# Designing a minibinder for a DUF4304 protein

The target is a DUF4304 domain-containing protein from Pseudomonadota.

Target sequence: MDAESFIASIHPLLKASGFKKSNATWRKDQGESVAVFNVQKSPWGGGAYCLNMGVYFHALGSEASPTESKCHVQRRLDVDSPASVVEAATEWFHARASLQGAALLAEADSKKGLVFHAVRTAASA

Starting binder sequence: LEKSAKEVLEDEDLVLSYVNGNPIVREILDKYAKERGLYDAESIYKAAIEVLKELKKNMPEVKKKVKDEDILELIEAV

The two are predicted to dock like this:
Amino acid sequence: MDAESFIASIHPLLKASGFKKSNATWRKDQGESVAVFNVQKSPWGGGAYCLNMGVYFHALGSEASPTESKCHVQRRLDVDSPASVVEAATEWFHARASLQGAALLAEADSKKGLVFHAVRTAASA
Amino acid sequence: LEKSAKEVLEDEDLVLSYVNGNPIVREILDKYAKERGLYDAESIYKAAIEVLKELKKNMPEVKKKVKDEDILELIEAV
């Protein structure tokens, strides 16, 4: 499935889960945080794409519409069916909806993705 | 840049935000990290610094493809 077909297929599923799309990025305000899902296309147009997830905490920054690269917890998903991706992403976002939740998962997450120091500092406080 | 280039380069979170915010530099870092099996934040930070250093060696060619002034300032400063 190419990037455009994937985007077209996942869009209604993410919209049904409360996400709003801007370009190839979907955002949902979770109260304490913004859940960010992104389809990263190759800048050279080769057809390859990656699936990026991130959670941006309002306590740690002032972006209302953060890009995935600014999120305080980030992880890449393997490309799979749109339904399977939404199921996995929704669970991942929900578990990290609060800074406390993200801080509890930070050690494990740092082995599979990026966890910014500000999240780890919150765990120590 | 939100801070001086030196301050950004020393901030693990902030430098990664800028590197991953540019699609060309991000893809270079992605390939570099994948080739070396790097997944943790500290290793990715060190990889990002190495990628910036490598790009600095060929700045004229980099400037042709990368137009983001913030990332170019970081590449020059590393």

All structures here, and the effect of every sequence change, are computed predictions rather than measurements.

## Binder helices 2 and 3 around target S69 and R76

Trial 1. Binder S17, in helix 2, only grazes target S69 and K70. If S17->K is made, does predicted binding suffer?

Result: Yes, predicted binding suffers, and the binder can no longer be placed reliably. A long, positive side chain probably fits poorly beside target K70. The starting design remains the current lead.

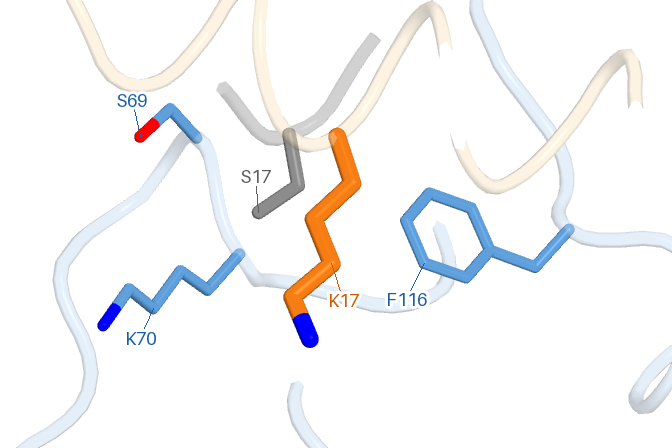
S17->K near target S69, K70 and F116, with the old side chain gray, the new one orange and target residues blue. Here and below, any dashes link polar atoms that lie close in one sampled model; the text goes by what most predictions agree on, which may be fewer bonds.

Trial 2. Binder R26, in helix 3, rests against and hydrogen-bonds to target Q40, forms a salt bridge with E68 and lies near the like-charged R76. Does R26->K do anything to modelled binding?

Result: Yes, it weakens modelled binding and leaves the pose uncertain. Lysine keeps the charge, but probably cannot engage target Q40 and E68 together as arginine's broad tip does.

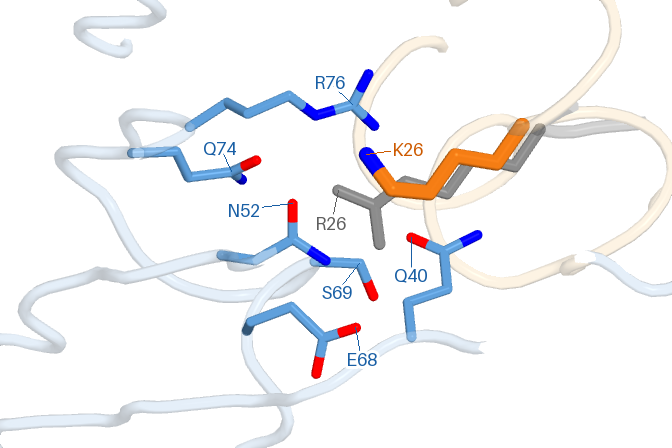
R26->K with target Q40, E68 and R76 among its neighbours.

Trial 3. Binder N20, in helix 2, brushes target S69, Q74 and L114. What does N20->K do to predicted affinity?

Result: It raises predicted affinity, and this variant becomes the current lead. K20 hydrogen-bonds to target Q74 and lies against S69 and L114, while binder D13 gains a hydrogen bond to target A118's backbone. Lysine seems to span a gap too wide for asparagine.

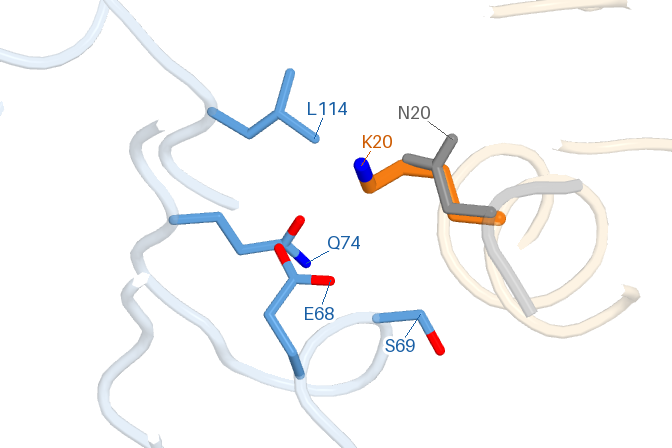
N20->K beside target E68, S69, Q74 and L114.

Trial 4. Binder D30, in helix 3, hydrogen-bonds to target Q40 and forms a salt bridge with R76. With D30->A, is binding expected to suffer?

Result: Yes, predicted binding suffers greatly, and no dependable pose emerges. Alanine can make neither interaction, and may leave the neighbouring positive charges of binder R26 and target R76 less well balanced.

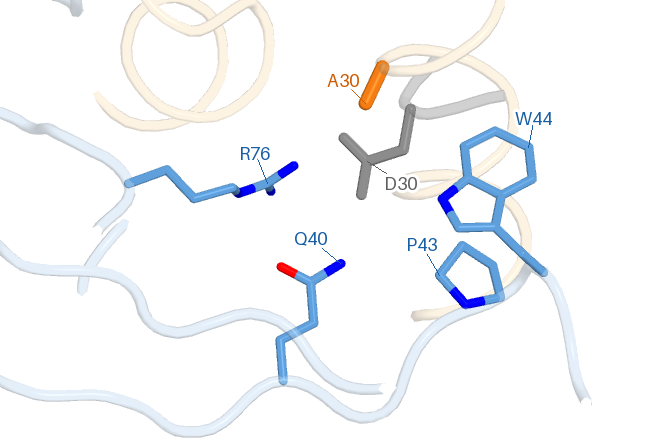
D30->A laid onto the earlier design's pose, near target Q40, P43, W44 and R76.

## The target's H117 patch and the length of binder helix 3

Trial 5. Binder D13, in helix 2, sits against target F116 and H117 and hydrogen-bonds to the backbone of H117 and A118. Does D13->W affect computed binding?

Result: Yes, computed binding weakens, and the binder's placement becomes unclear. Despite its aromatic neighbours, this site appears to need a small acceptor for backbone NH groups, a role tryptophan cannot fill.

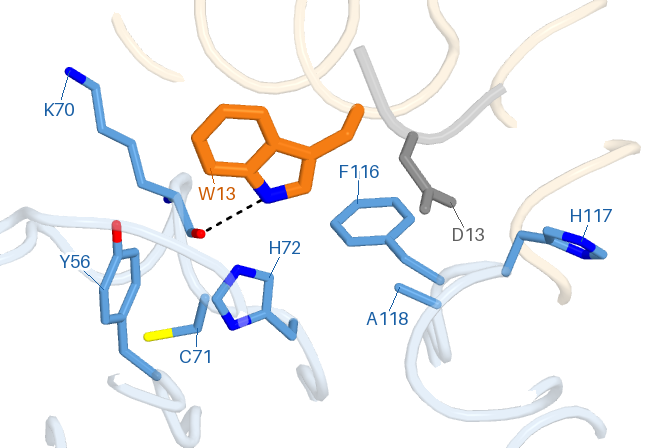
D13->W among target residues including K70, F116, H117 and A118.

Trial 6. Binder E35, in helix 3, has no consistent contact with the target. What does E35->K do to predicted affinity?

Result: It raises predicted affinity, making N20->K + E35->K the current lead. K35 has no lasting contact either. Binder S17 and A41 gain hydrogen bonds to the backbone of target S69 and S110 respectively, while binder D13 loses its bond to target A118. The benefit seems indirect, perhaps through charge balance.

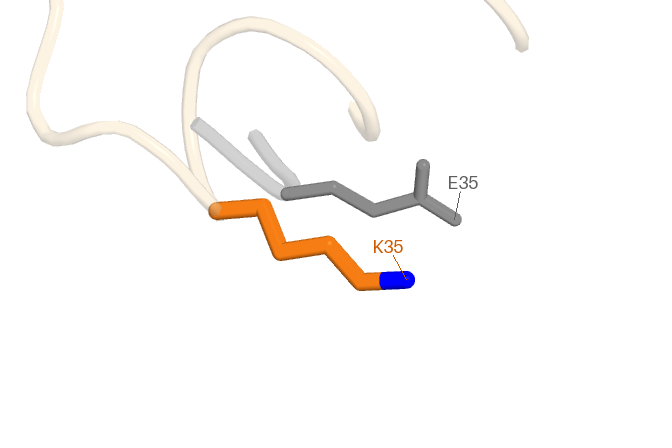
E35->K, with no target residue close enough to draw.

Trial 7. Binder K31, in helix 3, only just reaches target W44. If K31->I is made, does modelled binding suffer?

Result: Yes, modelled binding suffers badly, and the complex has no reliable arrangement. So faint a contact does not explain the loss, though branched isoleucine may suit this helix less well.

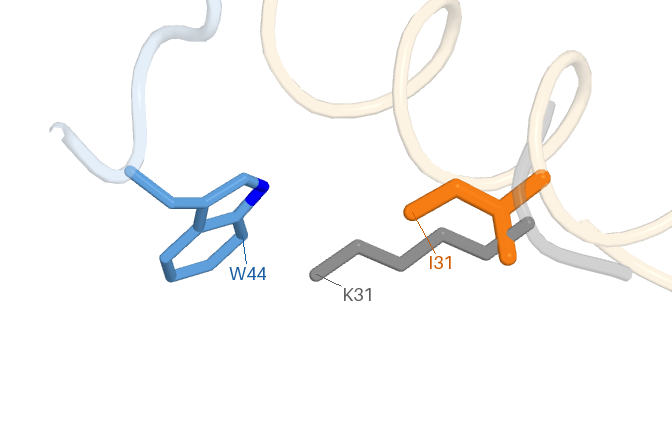
K31->I beside target W44.

Trial 8. Binder D30 still pairs with target Q40 and R76. Does D30->E do anything to predicted binding?

Result: Yes, it weakens predicted binding, although E30 keeps both interactions. Binder S17 rearranges its contacts and D13 regains its bond to target A118, but binder D40 loses contact with target K111, and binder A41 its backbone bond to target S110. The longer side chain may nudge the binder out of position.

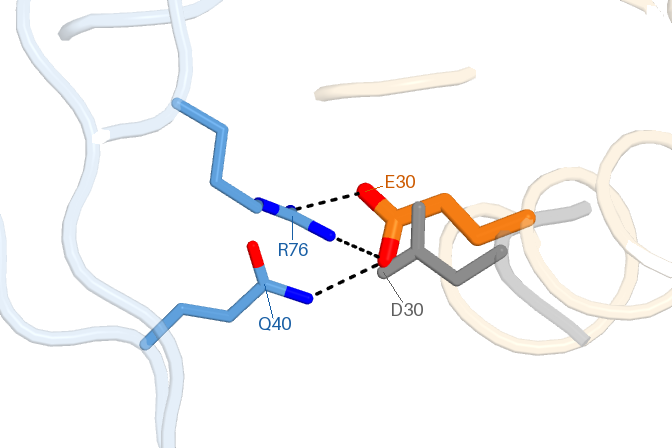
D30->E with target Q40 and R76.

## The polar contacts and their surroundings

Trial 9. In the current lead, binder K20 hydrogen-bonds to target Q74. What does K20->A do to computed affinity?

Result: It sharply lowers computed affinity, leaving the pose unresolved. Alanine cannot make that bond, which supports the idea that this position needs reach and a polar tip.

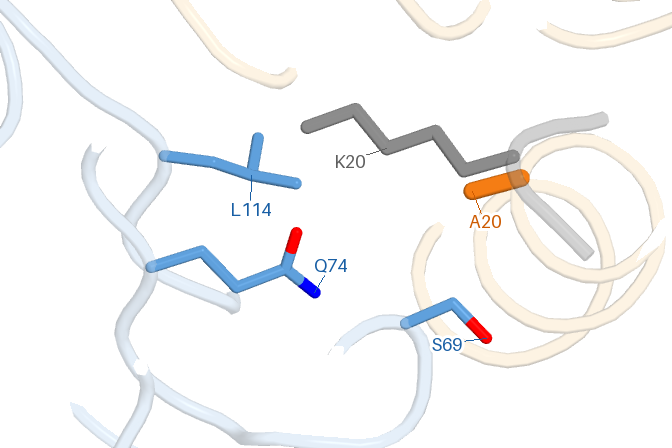
K20->A near target S69, Q74 and L114.

Trial 10. Binder D30 holds its hydrogen bond to target Q40 and its salt bridge with R76. Would D30->Q hurt predicted binding?

Result: Yes, predicted binding suffers heavily, with no trustworthy placement. Glutamine can hydrogen-bond but lacks charge. Since similarly sized glutamate keeps both contacts, the negative charge probably matters.

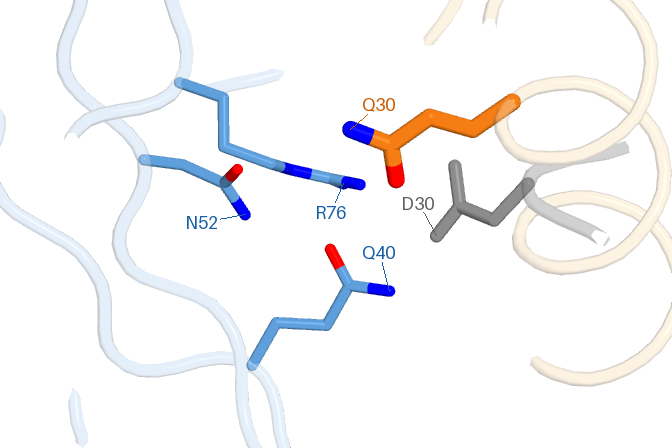
D30->Q laid onto the earlier design's pose, beside target Q40, N52 and R76.

Trial 11. Binder D13 now rests on target F116 and hydrogen-bonds to both the backbone and side chain of H117. Does D13->F change modelled binding?

Result: Yes, modelled binding is far weaker, and the docking is uncertain. Like tryptophan, phenylalanine probably crowds the site while offering nothing to replace aspartate's hydrogen bonds.

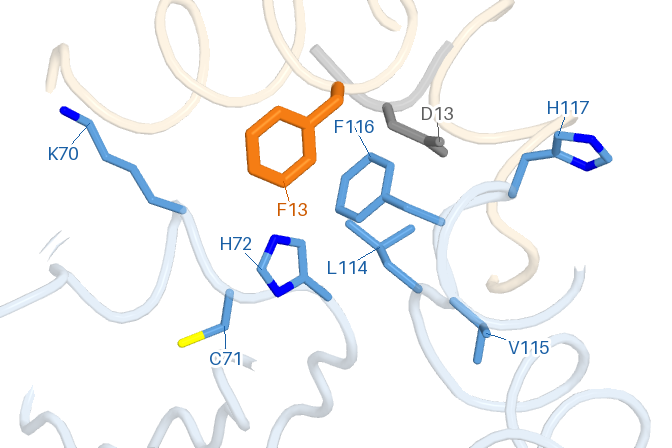
D13->F among target residues including K70, L114, F116 and H117.

Trial 12. Binder A33, in helix 3, makes no persistent contact with the target. What does A33->L do to predicted affinity?

Result: It greatly raises predicted affinity, and the substitution joins the current lead. L33 itself still has no steady target partner. Binder E12 and D13 gain hydrogen bonds to target H117 and the A118 backbone respectively, and binder S17 trades its bond to target S69 for contact with K70. Leucine may steady the binder's own fold, though the contacts do not establish this.

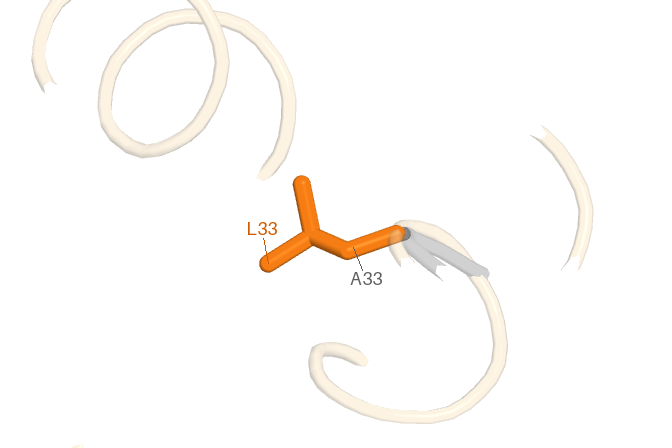
A33->L, with no target residue near enough to show.

Trial 13. With L33 in place, binder D30 still engages target Q40 and R76. If D30->E is made here, does computed binding suffer?

Result: Yes, computed binding suffers, this time severely. Both interactions again survive, but binder K20, Y39 and I44 lose their packing against target L114, K112 and G113 respectively. Accommodating one extra carbon seems to loosen the fit elsewhere.

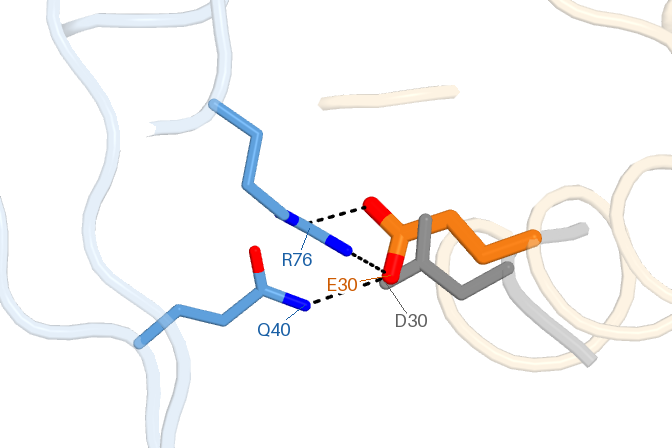
D30->E next to target Q40 and R76.

## Binder helix 2 and the loop after helix 3

Trial 14. Binder E12, in helix 2, lies against target H117 and hydrogen-bonds to it. Does E12->Q do anything to predicted binding?

Result: Yes, it weakens predicted binding. Q12 only skims target H117, suggesting that a neutral amide holds this histidine less well than a carboxylate.

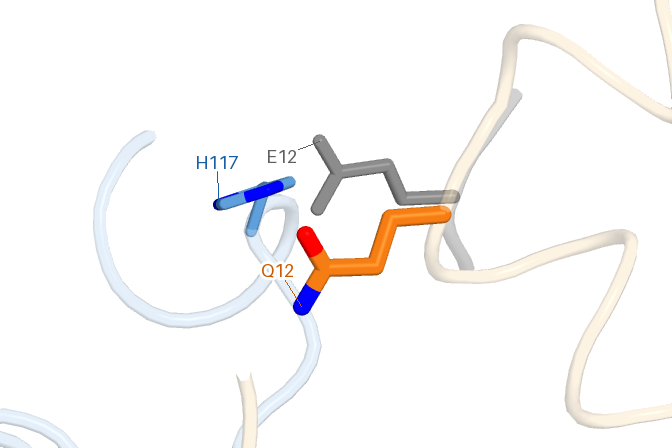
E12->Q beside target H117.

Trial 15. Binder D40, in the loop between helices 3 and 4, leans on target K111. What does D40->Q do to modelled affinity?

Result: It lowers modelled affinity steeply. The glutamine scarcely meets target S110 and K111. Binder Y39 and A41 lose backbone bonds to target G113 and S110 respectively, and binder S17 loses its packing against target K70. Aspartate may both shape the loop and complement the nearby lysine.

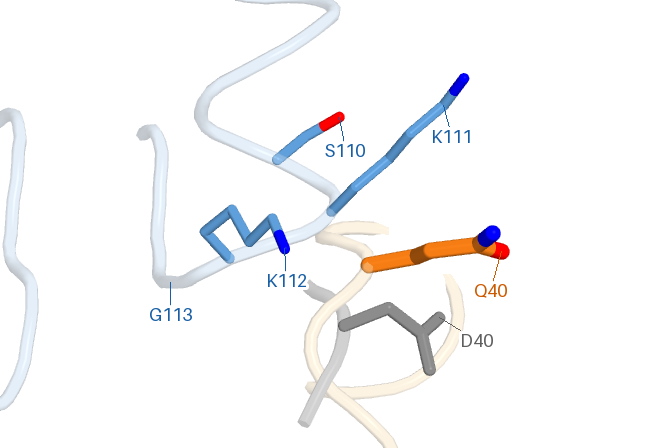
D40->Q alongside target S110, K111, K112 and G113.

Trial 16. In the current lead, binder D13 nestles against target F116 and H117 and bonds to the backbone of H117 and A118. With D13->S, is binding expected to suffer?

Result: Yes, predicted binding suffers greatly, and no clear pose is found. Being small and polar seems insufficient, as one hydroxyl is unlikely to replace a carboxylate's two oxygens.

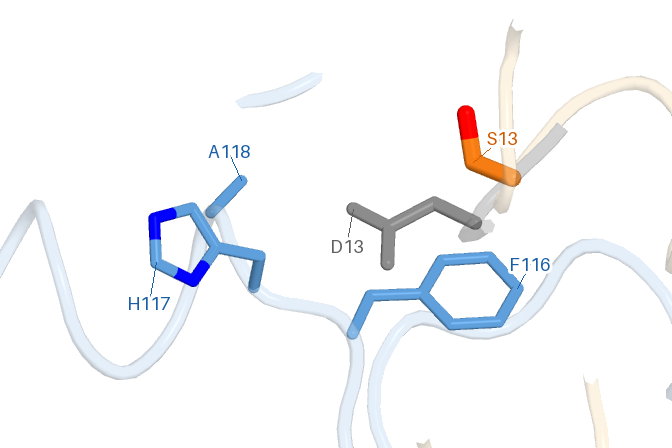
D13->S with target F116, H117 and A118.

Trial 17. Binder D13 has those same contacts with target F116, H117 and A118. Does D13->N affect computed binding?

Result: Yes, computed binding is much weaker, and the placement is again unreliable. Asparagine nearly matches aspartate in shape, so the target's backbone probably favors the charge and the paired acceptor oxygens.

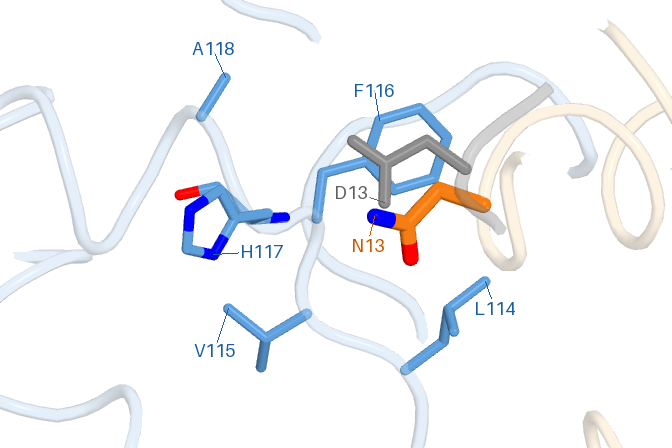
D13->N beside the target stretch from L114 to A118.

Trial 18. Binder S17 now sits against target K70. What does S17->N do to predicted affinity?

Result: It greatly lowers predicted affinity. N17 keeps that contact, while binder I44 loses its packing against target G113. Space may be tight, but this small change in contacts does not account for so large a drop.

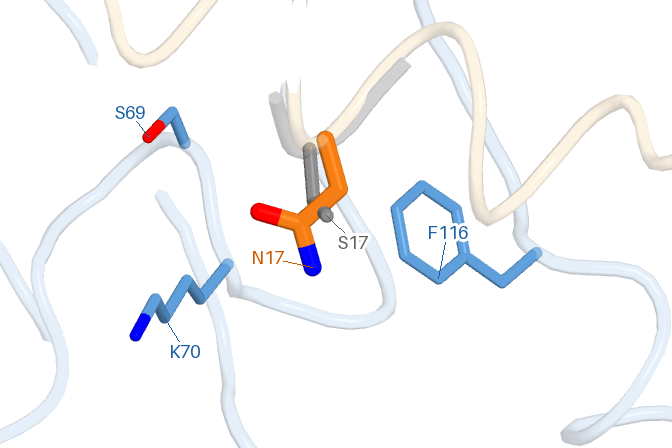
S17->N near target S69, K70 and F116.

Trial 19. Binder S17 still rests on target K70. If S17->L is made, does modelled binding suffer?

Result: Yes, modelled binding suffers severely, with no settled pose. Charged, polar and hydrophobic replacements all fare worse here, and all are larger than serine, which points to limited room.

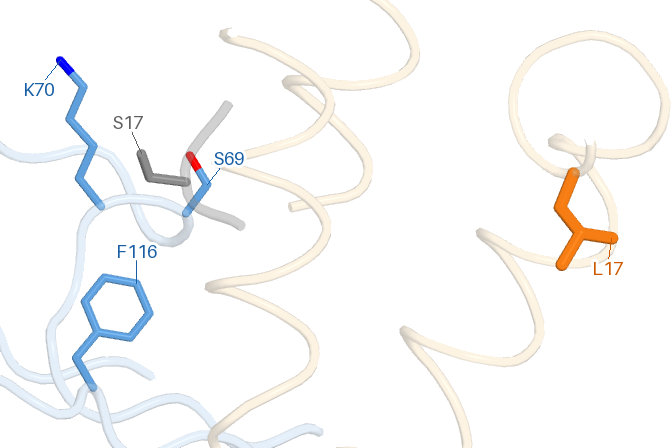
S17->L laid onto the earlier design's pose, near target S69, K70 and F116.

## The whole interface

The best design is N20->K + A33->L + E35->K, predicted to bind far better than the start, with a confidently modelled interface.

Final binder sequence: LEKSAKEVLEDEDLVLSYVKGNPIVREILDKYLKKRGLYDAESIYKAAIEVLKELKKNMPEVKKKVKDEDILELIEAV

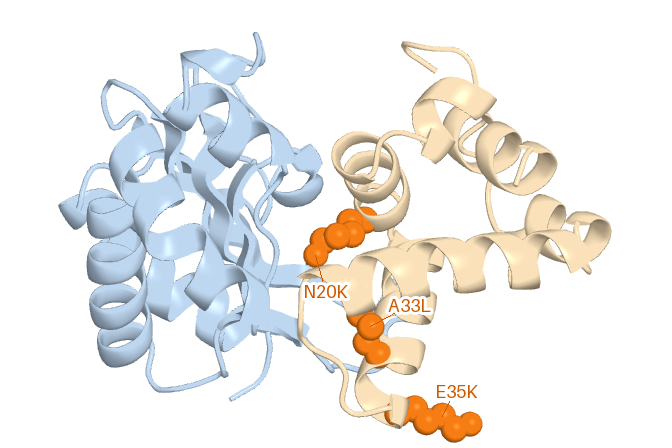
The final complex, with the target pale blue, the binder pale orange and side chains that differ from the start as orange spheres.

The predictions favor charged side chains of particular lengths on the binder. They prefer aspartate at 13 for the backbone of target H117 and A118, and aspartate at 30 for target Q40 and R76. Glutamate at 12 suits target H117, lysine at 20 reaches target Q74, and arginine at 26 links target Q40 and E68. Aspartate at 40 appears to support the nearby backbone bonds to target S110 and G113.

In the model, binder L16, A41 and I44 cover target L114, while binder I24 and E27 lie against target P43 and W44, though no trial tests these positions. The predictions also favor leucine at binder position 33 and lysines at 31 and 35, even though these touch the target little or not at all.

The changes to avoid, by these predictions, are enlarging binder S17, shortening K20, swapping R26 for lysine, and removing the negative charge at 12, 13, 30 or 40. Even lengthening D30 to glutamate, which preserves its own contacts, is predicted to weaken binding.